# Reading a nanobody's interface with a calcium-binding protein

The starting design is a 113-residue nanobody (VHH) set against a mostly helical surface of S100 calcium binding protein, beta (neural), from cichlid fish. All structures and binding outcomes here are computed predictions, not experimental measurements.

Target: MMTDLETSMATIIAVFQKYSEREGDKHKLKKGELKDLLHDELPDLMASVNDQAALDSLMESLDTDGDAECNFQEFMAFIATVTVCCHEFFKDEHE

Starting design: QVQLQESGGGLVQAGGSLRLSCAASGNILDLLRMGWYRQAPGKEREFVAAILIFGATRYADSVKGRFTISRDNAKNTVYLQMNSLKPEDTAVYYCASGSREYWGQGTQVTVSS

Structure prediction before any mutation:
Amino acid sequence: MMTDLETSMATIIAVFQKYSEREGDKHKLKKGELKDLLHDELPDLMASVNDQAALDSLMESLDTDGDAECNFQEFMAFIATVTVCCHEFFKDEHE
Amino acid sequence: QVQLQESGGGLVQAGGSLRLSCAASGNILDLLRMGWYRQAPGKEREFVAAILIFGATRYADSVKGRFTISRDNAKNTVYLQMNSLKPEDTAVYYCASGSREYWGQGTQVTVSS
Repeated sequence: MMTDLETSMATIIAVFQKYSEREGDKHKLKKGELKDLLHDELPDLMASVNDQAALDSLMESLDTDGDAECNFQEFMAFIATVTVCCHEFFKDEHE
Repeated sequence: QVQLQESGGGLVQAGGSLRLSCAASGNILDLLRMGWYRQAPGKEREFVAAILIFGATRYADSVKGRFTISRDNAKNTVYLQMNSLKPEDTAVYYCASGSREYWGQGTQVTVSS
């Protein structure tokens, strides 16, 4: 039986693959696949992205090597960024 | 660059209610966490409430049960519903985002007895 952390990591991988397998290089997310992933899996975050320029800026931050696609390492860096920002929530806010 | 604009402050009688709003704009990664702080004259700024983009909330003990924080992500706006107000709630209320990196200008709340 996998631990919660092991399950969480496996789920992140499975979510990435669900969208990356749709077309082209099945190991990278094309811009459309990444957009679909973000809208379907992170709807609260995407509700705050309310125009194409905001979406393009977010997508550029996820494409560190400039190939207009998002590999798994870039995706994980994004997940880490969001998680760290949310984790900071618990620091001094209860004083 | 993040911009935060508070509104909804004013003068209210003890026991009354007031609703503050904070309109936000900027990079979404700086808006994942938003909150309210307050500062009474001669006192240090203190935490009031915070909310994550995913809906989780936290409150200072002094306001639990009386204040409710909420957010409308489509409008990038955070609200503080303040009920059962007391004279000790009198302060300038500040909206903050990120790890308290960004602050609004503040809105005055005055509770008269």

Numbering runs sequentially along each chain and follows no antibody scheme. In the binder's CDR1 loop, I28 rests on target S48, L32 on target V82 and C85, and R33 on target E88 and F89. In CDR2, I53 and F54 cover target L42, D44, L45, V82 and C86, while A50, L52 and R58 gather around target F89. Framework residues N73 and N76 hydrogen-bond to the target's D44–S48 stretch, and CDR3 supplies a salt bridge from R100 to target D92.

Every edit is in the binder. Each mutant is built from and compared with the best design so far, called the template.

## CDR2 and the surface around target F89

The first mutant is L32Y+L52M+F54Y+Y59K. Binder L32, L52 and F54 together cover target L42, V82, C85, C86 and F89, while Y59 has no stable contact. The mutant ranks lower. It cannot be placed reliably, though the new tyrosine hydroxyls may suit this nonpolar surface poorly.

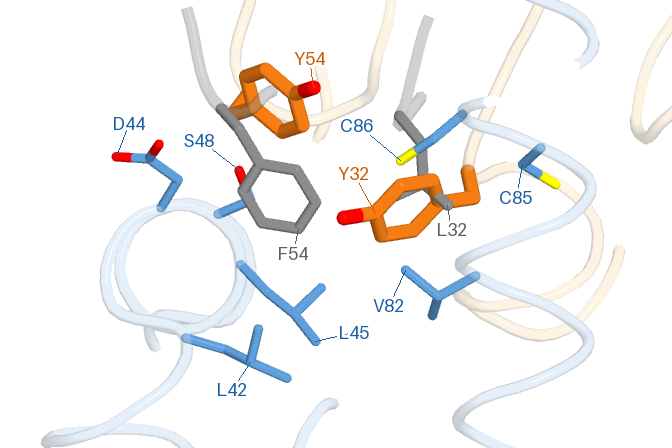
L32Y and F54Y near target L42, V82, C85 and C86, with old side chains gray, new ones orange and target residues blue. The close-ups each come from a single predicted structure, whose polar contacts are dashed; a bond that most other predictions lack is treated as absent in the text.

R58K replaces an arginine lying against target F89. The ranking is about the same, and the template stays. Lysine also lies against F89, suggesting that either long side chain can serve.

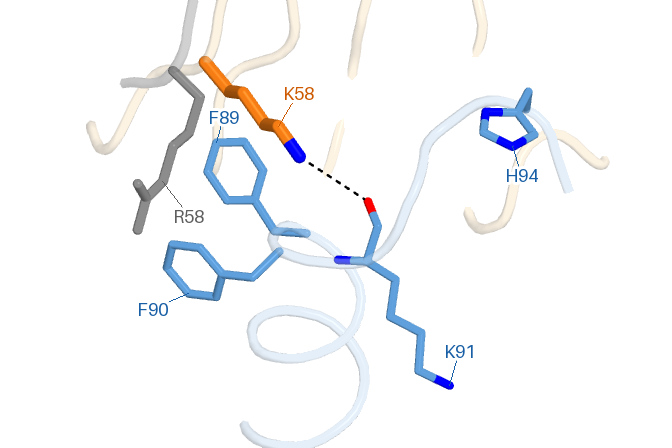
R58K beside target F89, F90, K91 and H94.

A56P changes a residue that only grazes target F89. The calculation shows no clear preference, so the edit is not kept. Proline's contact is just as marginal, which may explain why.

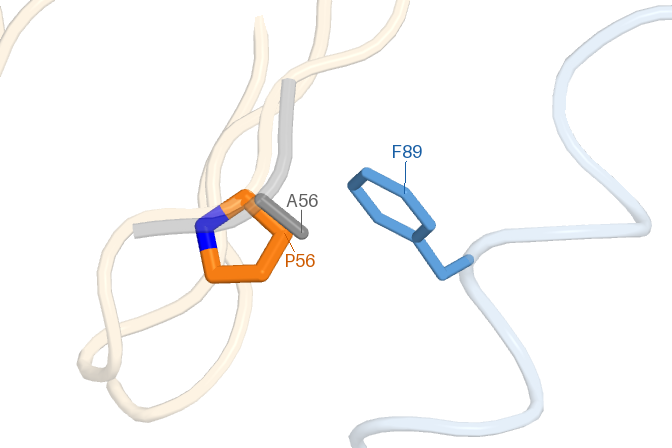
A56P beside target F89.

## CDR1 and the target helices

In L29F+L32I+I53V+R100Q, the original L29 only skims target F78, T81, V82 and C85. Binder L32 touches target V82 and C85, I53 touches target D44 and L45, and R100 pairs with target D92. This mutant ranks higher and becomes the template.

F29 now packs against target F78, T81 and V82, and I32 adds target L45. V53 keeps target L45, Q100 gives up the salt bridge, and binder I28 shifts from target S48 to V49. Fuller hydrophobic packing plausibly outweighs the loss of the bridge and of some framework hydrogen bonds, but no edit can be credited alone.

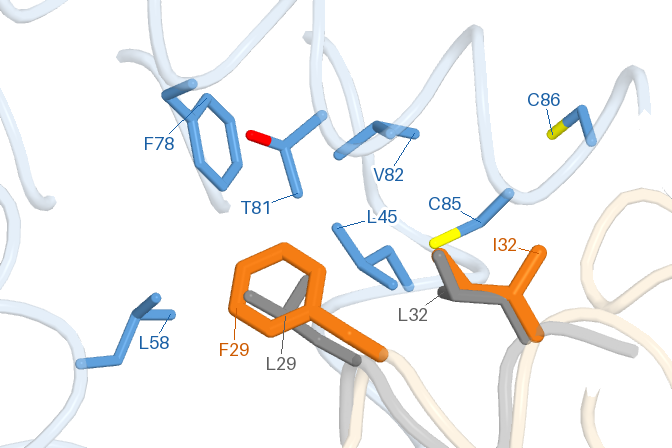
L29F and L32I among target L45, F78, T81, V82 and C85.

F29L+L52M+V53I alters the ring on target F78, T81 and V82, the leucine on target C86 and F89, and the valine on target L45. It ranks far worse, with no dependable pose. Reverting F29 may leave space unfilled, and flexible methionine may fit less well than L52.

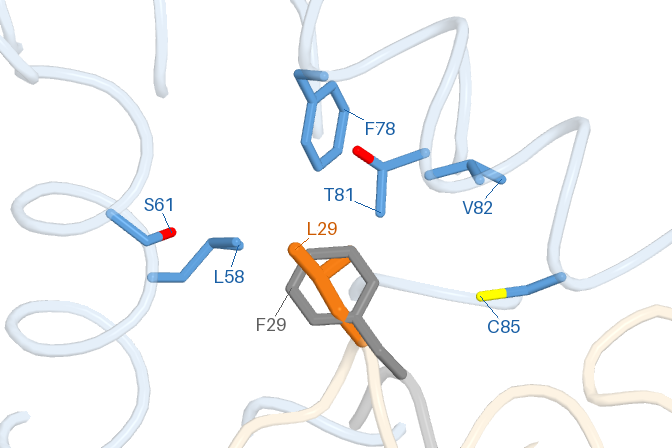
F29L near target L58, F78, T81 and V82.

F29L+V53I+R58K makes the same two reversions and changes R58, which in this template touches target F89, F90 and E93. It is expected to reduce affinity. L29 reaches target L58 and F78 but lacks the ring's packing on T81 and V82. I53 still meets target L45, which binder I32 loses, and K58 loses target F90. Thinner CDR1 packing is a likely cause. The milder drop also casts suspicion on L52M in the previous mutant.

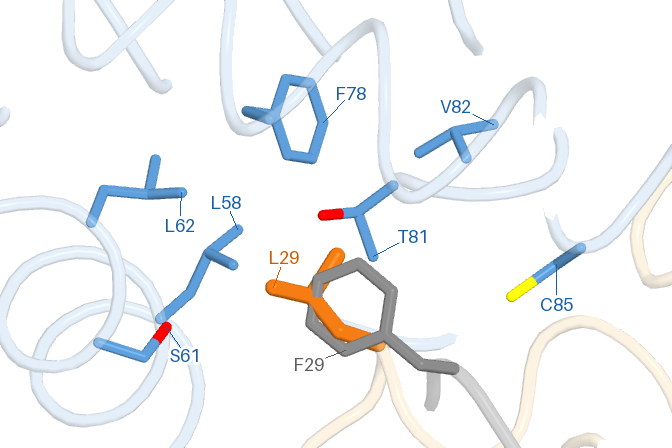
F29L with target L58, L62, F78 and V82.

F29M+R33Q+A50F replaces the same ring, along with R33, now touching target F89 and salt-bridged to D92, and A50, which also touches target F89. The calculation disfavors it. Losing the ring may contribute, but without a reliable pose or separate edits the cause stays open.

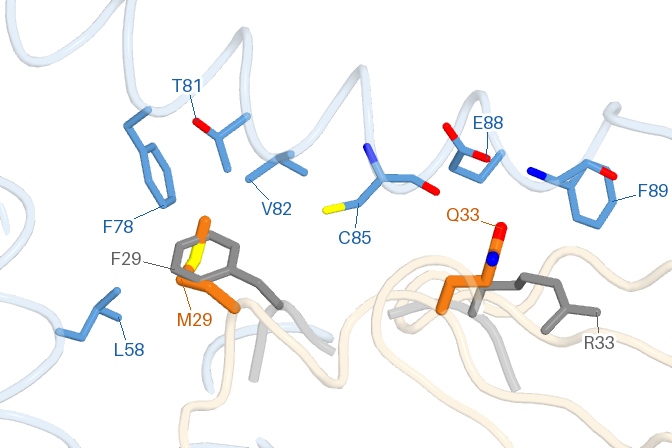
F29M and R33Q near target F78, V82, E88 and F89.

## The hydrophobic patch and its acidic rim

R33H+A56I+R58L+Y59M removes binder R33's salt bridge to target D92 and changes R58, on target F89, F90 and E93. A56 and Y59 merely brush target F89 and E93, respectively. The mutant ranks level with the template, which is retained. H33 packs against target E88 and F89 and hydrogen-bonds to D92 and the C85 backbone. Binder L58 keeps target F89 and E93, while I56 and M59 make little or no contact. Neither arginine appears essential, although opposing effects could cancel.

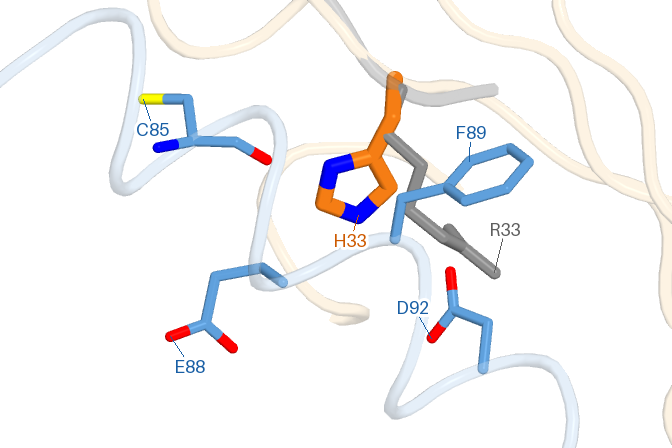
R33H among target C85, E88, F89 and D92.

Next comes I28T+F54K+S99T. Binder I28 sits on target L45, V49 and L58, F54 sits on target L42, V82 and C86, and S99 hydrogen-bonds to target E88. A large reduction in affinity is expected. No trustworthy pose emerges, but putting a hydroxyl and a charge against nonpolar residues is probably costly, since both must shed water.

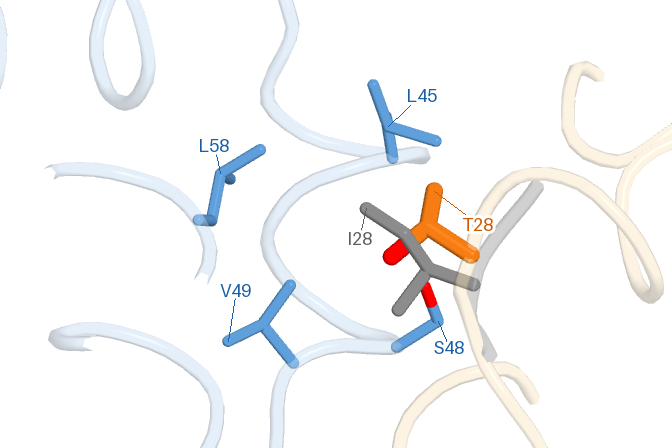
I28T laid onto the earlier design's pose, near target L45, S48, V49 and L58.

A50Y+L52F+R58W puts aromatic rings at positions that all touch target F89, with L52 also meeting target C86 and R58 meeting target F90 and E93. It ranks much lower. Its placement is uncertain, and the added bulk may simply overcrowd the site.

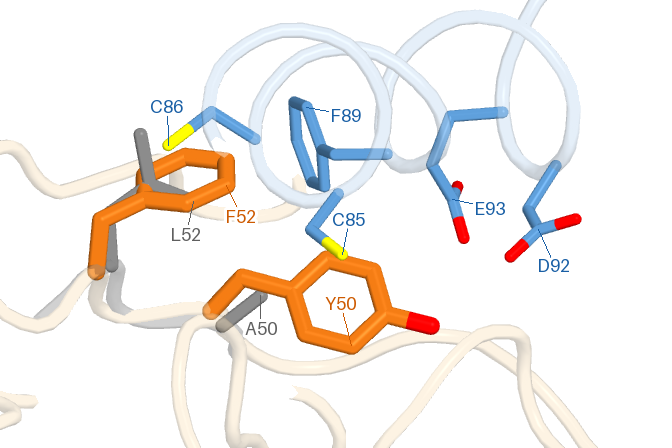
L52F and A50Y near target C85, C86, F89 and E93.

F29W+A50Y+L52V+F54N enlarges F29, on target F78, T81 and V82, and A50, on target F89. It also shrinks L52 and F54, which share target C86. The calculation strongly disfavors this combination and yields no clear pose. Crowding at some positions and lost nonpolar contact at others are both possible.

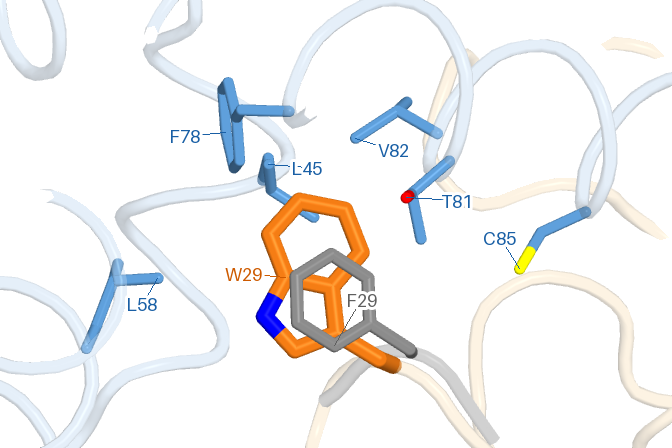
F29W laid onto the earlier design's pose, near target L58, F78, T81 and V82.

F29L+S99H+Q100E+E101K couples removal of the CDR1 ring with changes in CDR3. There S99 hydrogen-bonds to target E88, Q100 grazes target D92, and E101 has no lasting contact. The mutant ranks worse. Its contacts are unresolved, so a cost from F29L is plausible but cannot be separated from the CDR3 edits.

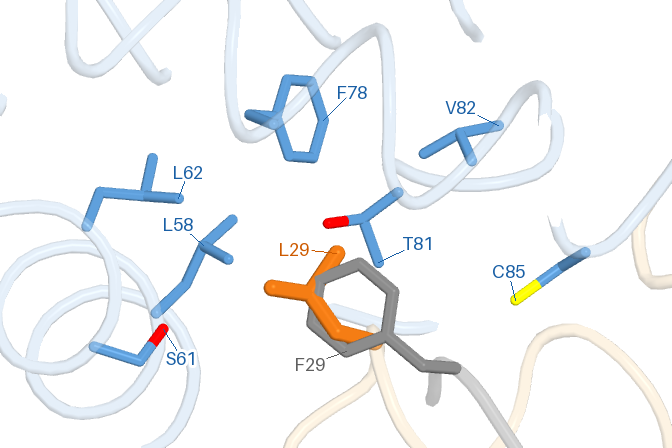
F29L beside target L58, F78, V82 and C85.

## CDR1 along target F78 to F89

F29T changes only the residue lying on target F78, T81 and V82. It ranks lower. Although the pose is unreliable, this single edit shows that position 29 matters to the prediction. Threonine is probably too short and polar to cover what phenylalanine covers.

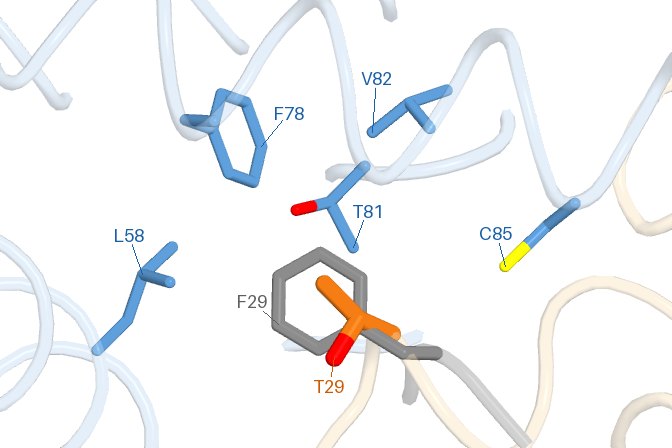
F29T near target L58, F78, T81 and V82.

R33L replaces the arginine that touches target F89 and forms a salt bridge with D92. The edit is expected to enhance affinity and joins the template. L33 packs against target E88 and F89, while binder I28 loses target L45. A compact nonpolar side chain may suit the F89 ring and the carbon stem of E88, whereas a salt bridge often gains little in competition with water.

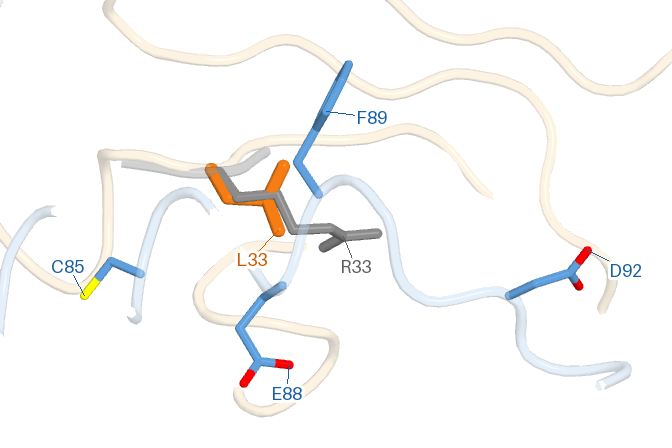
R33L among target C85, E88, F89 and D92.

## CDR2 and the target's C-terminal end

In A50F+A56P+R58K, all three old residues now rest on target F89, and R58 also hydrogen-bonds to the backbone of target F89 and K91. The calculation favors the mutant, and all three edits carry forward.

F50 spans target E88, F89 and H94, P56 and K58 preserve the old contacts, and binder L52 gains target F90. The broader reach of F50 is a plausible reason, as the other edits were neutral alone. Those tests used the starting design, however, and A50F also appeared in a lower-ranked mutant, so the credit belongs to the combination.

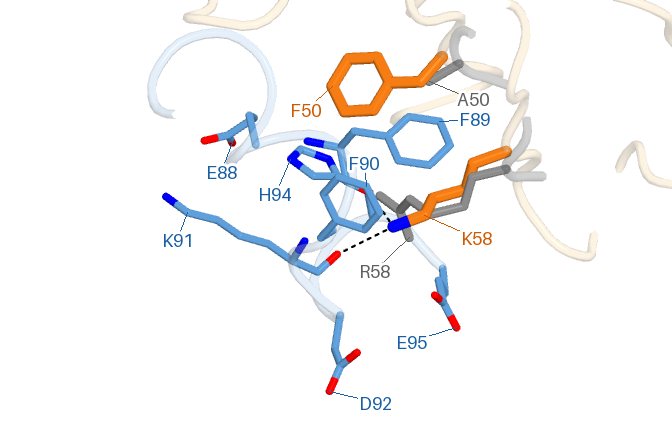
R58K and A50F near target E88, F89, K91 and H94.

## The surface around target C85 and C86

I32P replaces the isoleucine that bridges target L45, V82 and C85. It ranks far lower and has no reliable placement. Proline restricts the backbone and lacks an amide hydrogen, so it may distort CDR1 as well as remove packing.

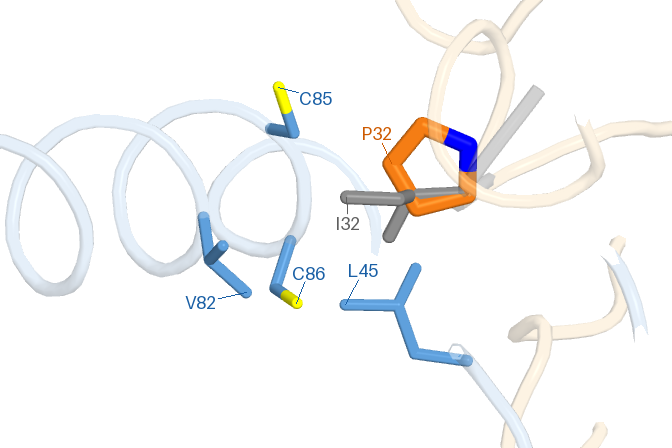
I32P laid onto the earlier design's pose, near target L45, V82, C85 and C86.

L52Y changes the leucine nestled against target C86, F89 and F90. This edit alone is expected to reduce affinity sharply. The new contacts are unknown, but a snug, leucine-shaped space would fit both this result and the poorer mutants containing methionine, phenylalanine or valine here.

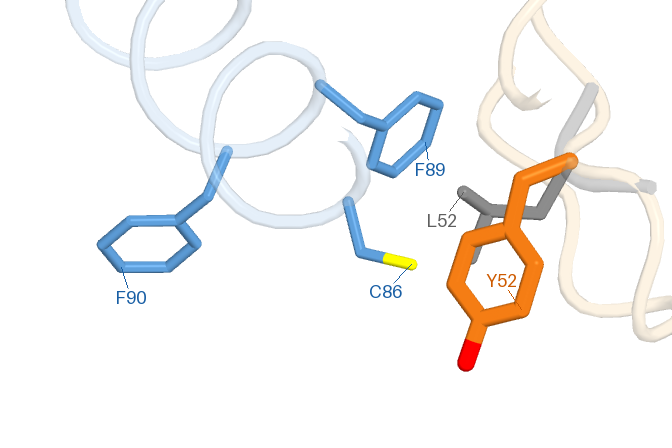
L52Y beside target C86, F89 and F90.

I28L+I32T+L52F alters I28, on target V49 and L58, I32, on target L45, V82 and C85, and that same L52. It ranks much worse, and its pose is unresolved. Polarity at 32 and bulk at 52 are reasonable suspects, while the effect of I28L is unknown.

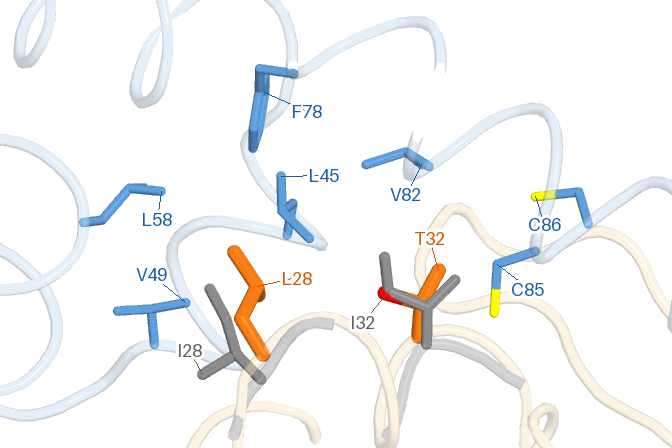
I28L and I32T near target L45, V49, L58, V82 and C85.

## The whole interface

The best design carries L29F+L32I+R33L+A50F+I53V+A56P+R58K+R100Q. It ranks far better than the start, and its interface is predicted with moderate confidence.

Best design: QVQLQESGGGLVQAGGSLRLSCAASGNIFDLILMGWYRQAPGKEREFVAFILVFGPTKYADSVKGRFTISRDNAKNTVYLQMNSLKPEDTAVYYCASGSQEYWGQGTQVTVSS

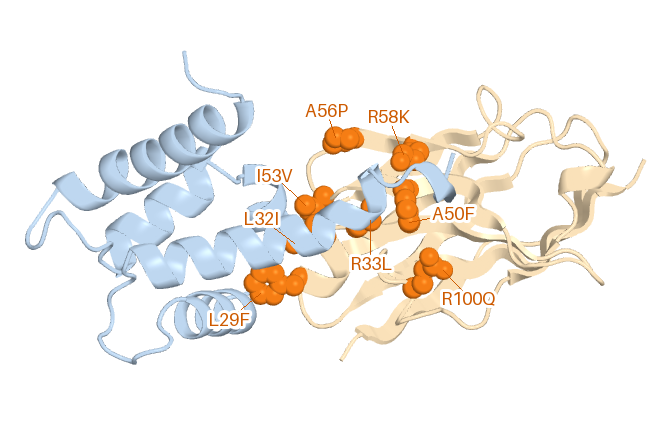
The whole final complex, with the target pale blue, the binder pale orange and side chains that differ from the start as orange spheres.

The predictions favor a closely fitted hydrophobic face built from CDR1 and CDR2. In CDR1, that means phenylalanine at 29 against target L58, F78, T81 and V82, isoleucines at 28 and 32, and leucine at 33 beside target F89. In CDR2, F50 and L52 flank target F89, while V53 and F54 cover target L45, L42 and C86. At the edges, binder K58, N73 and N76 hydrogen-bond to the target backbone. Positions 56 and 58 accept several side chains, and salt bridges to target D92 appear dispensable.

The clearest things to avoid are threonine at 29, proline at 32 and tyrosine at 52, each disfavored alone. Combined edits also caution against polar or charged residues at 28, 32 and 54, and against loading 50, 52 and 58 with rings at once. The predictions favor adding nonpolar bulk where there seems to be room, as at 29 and 50, while keeping leucine at 52.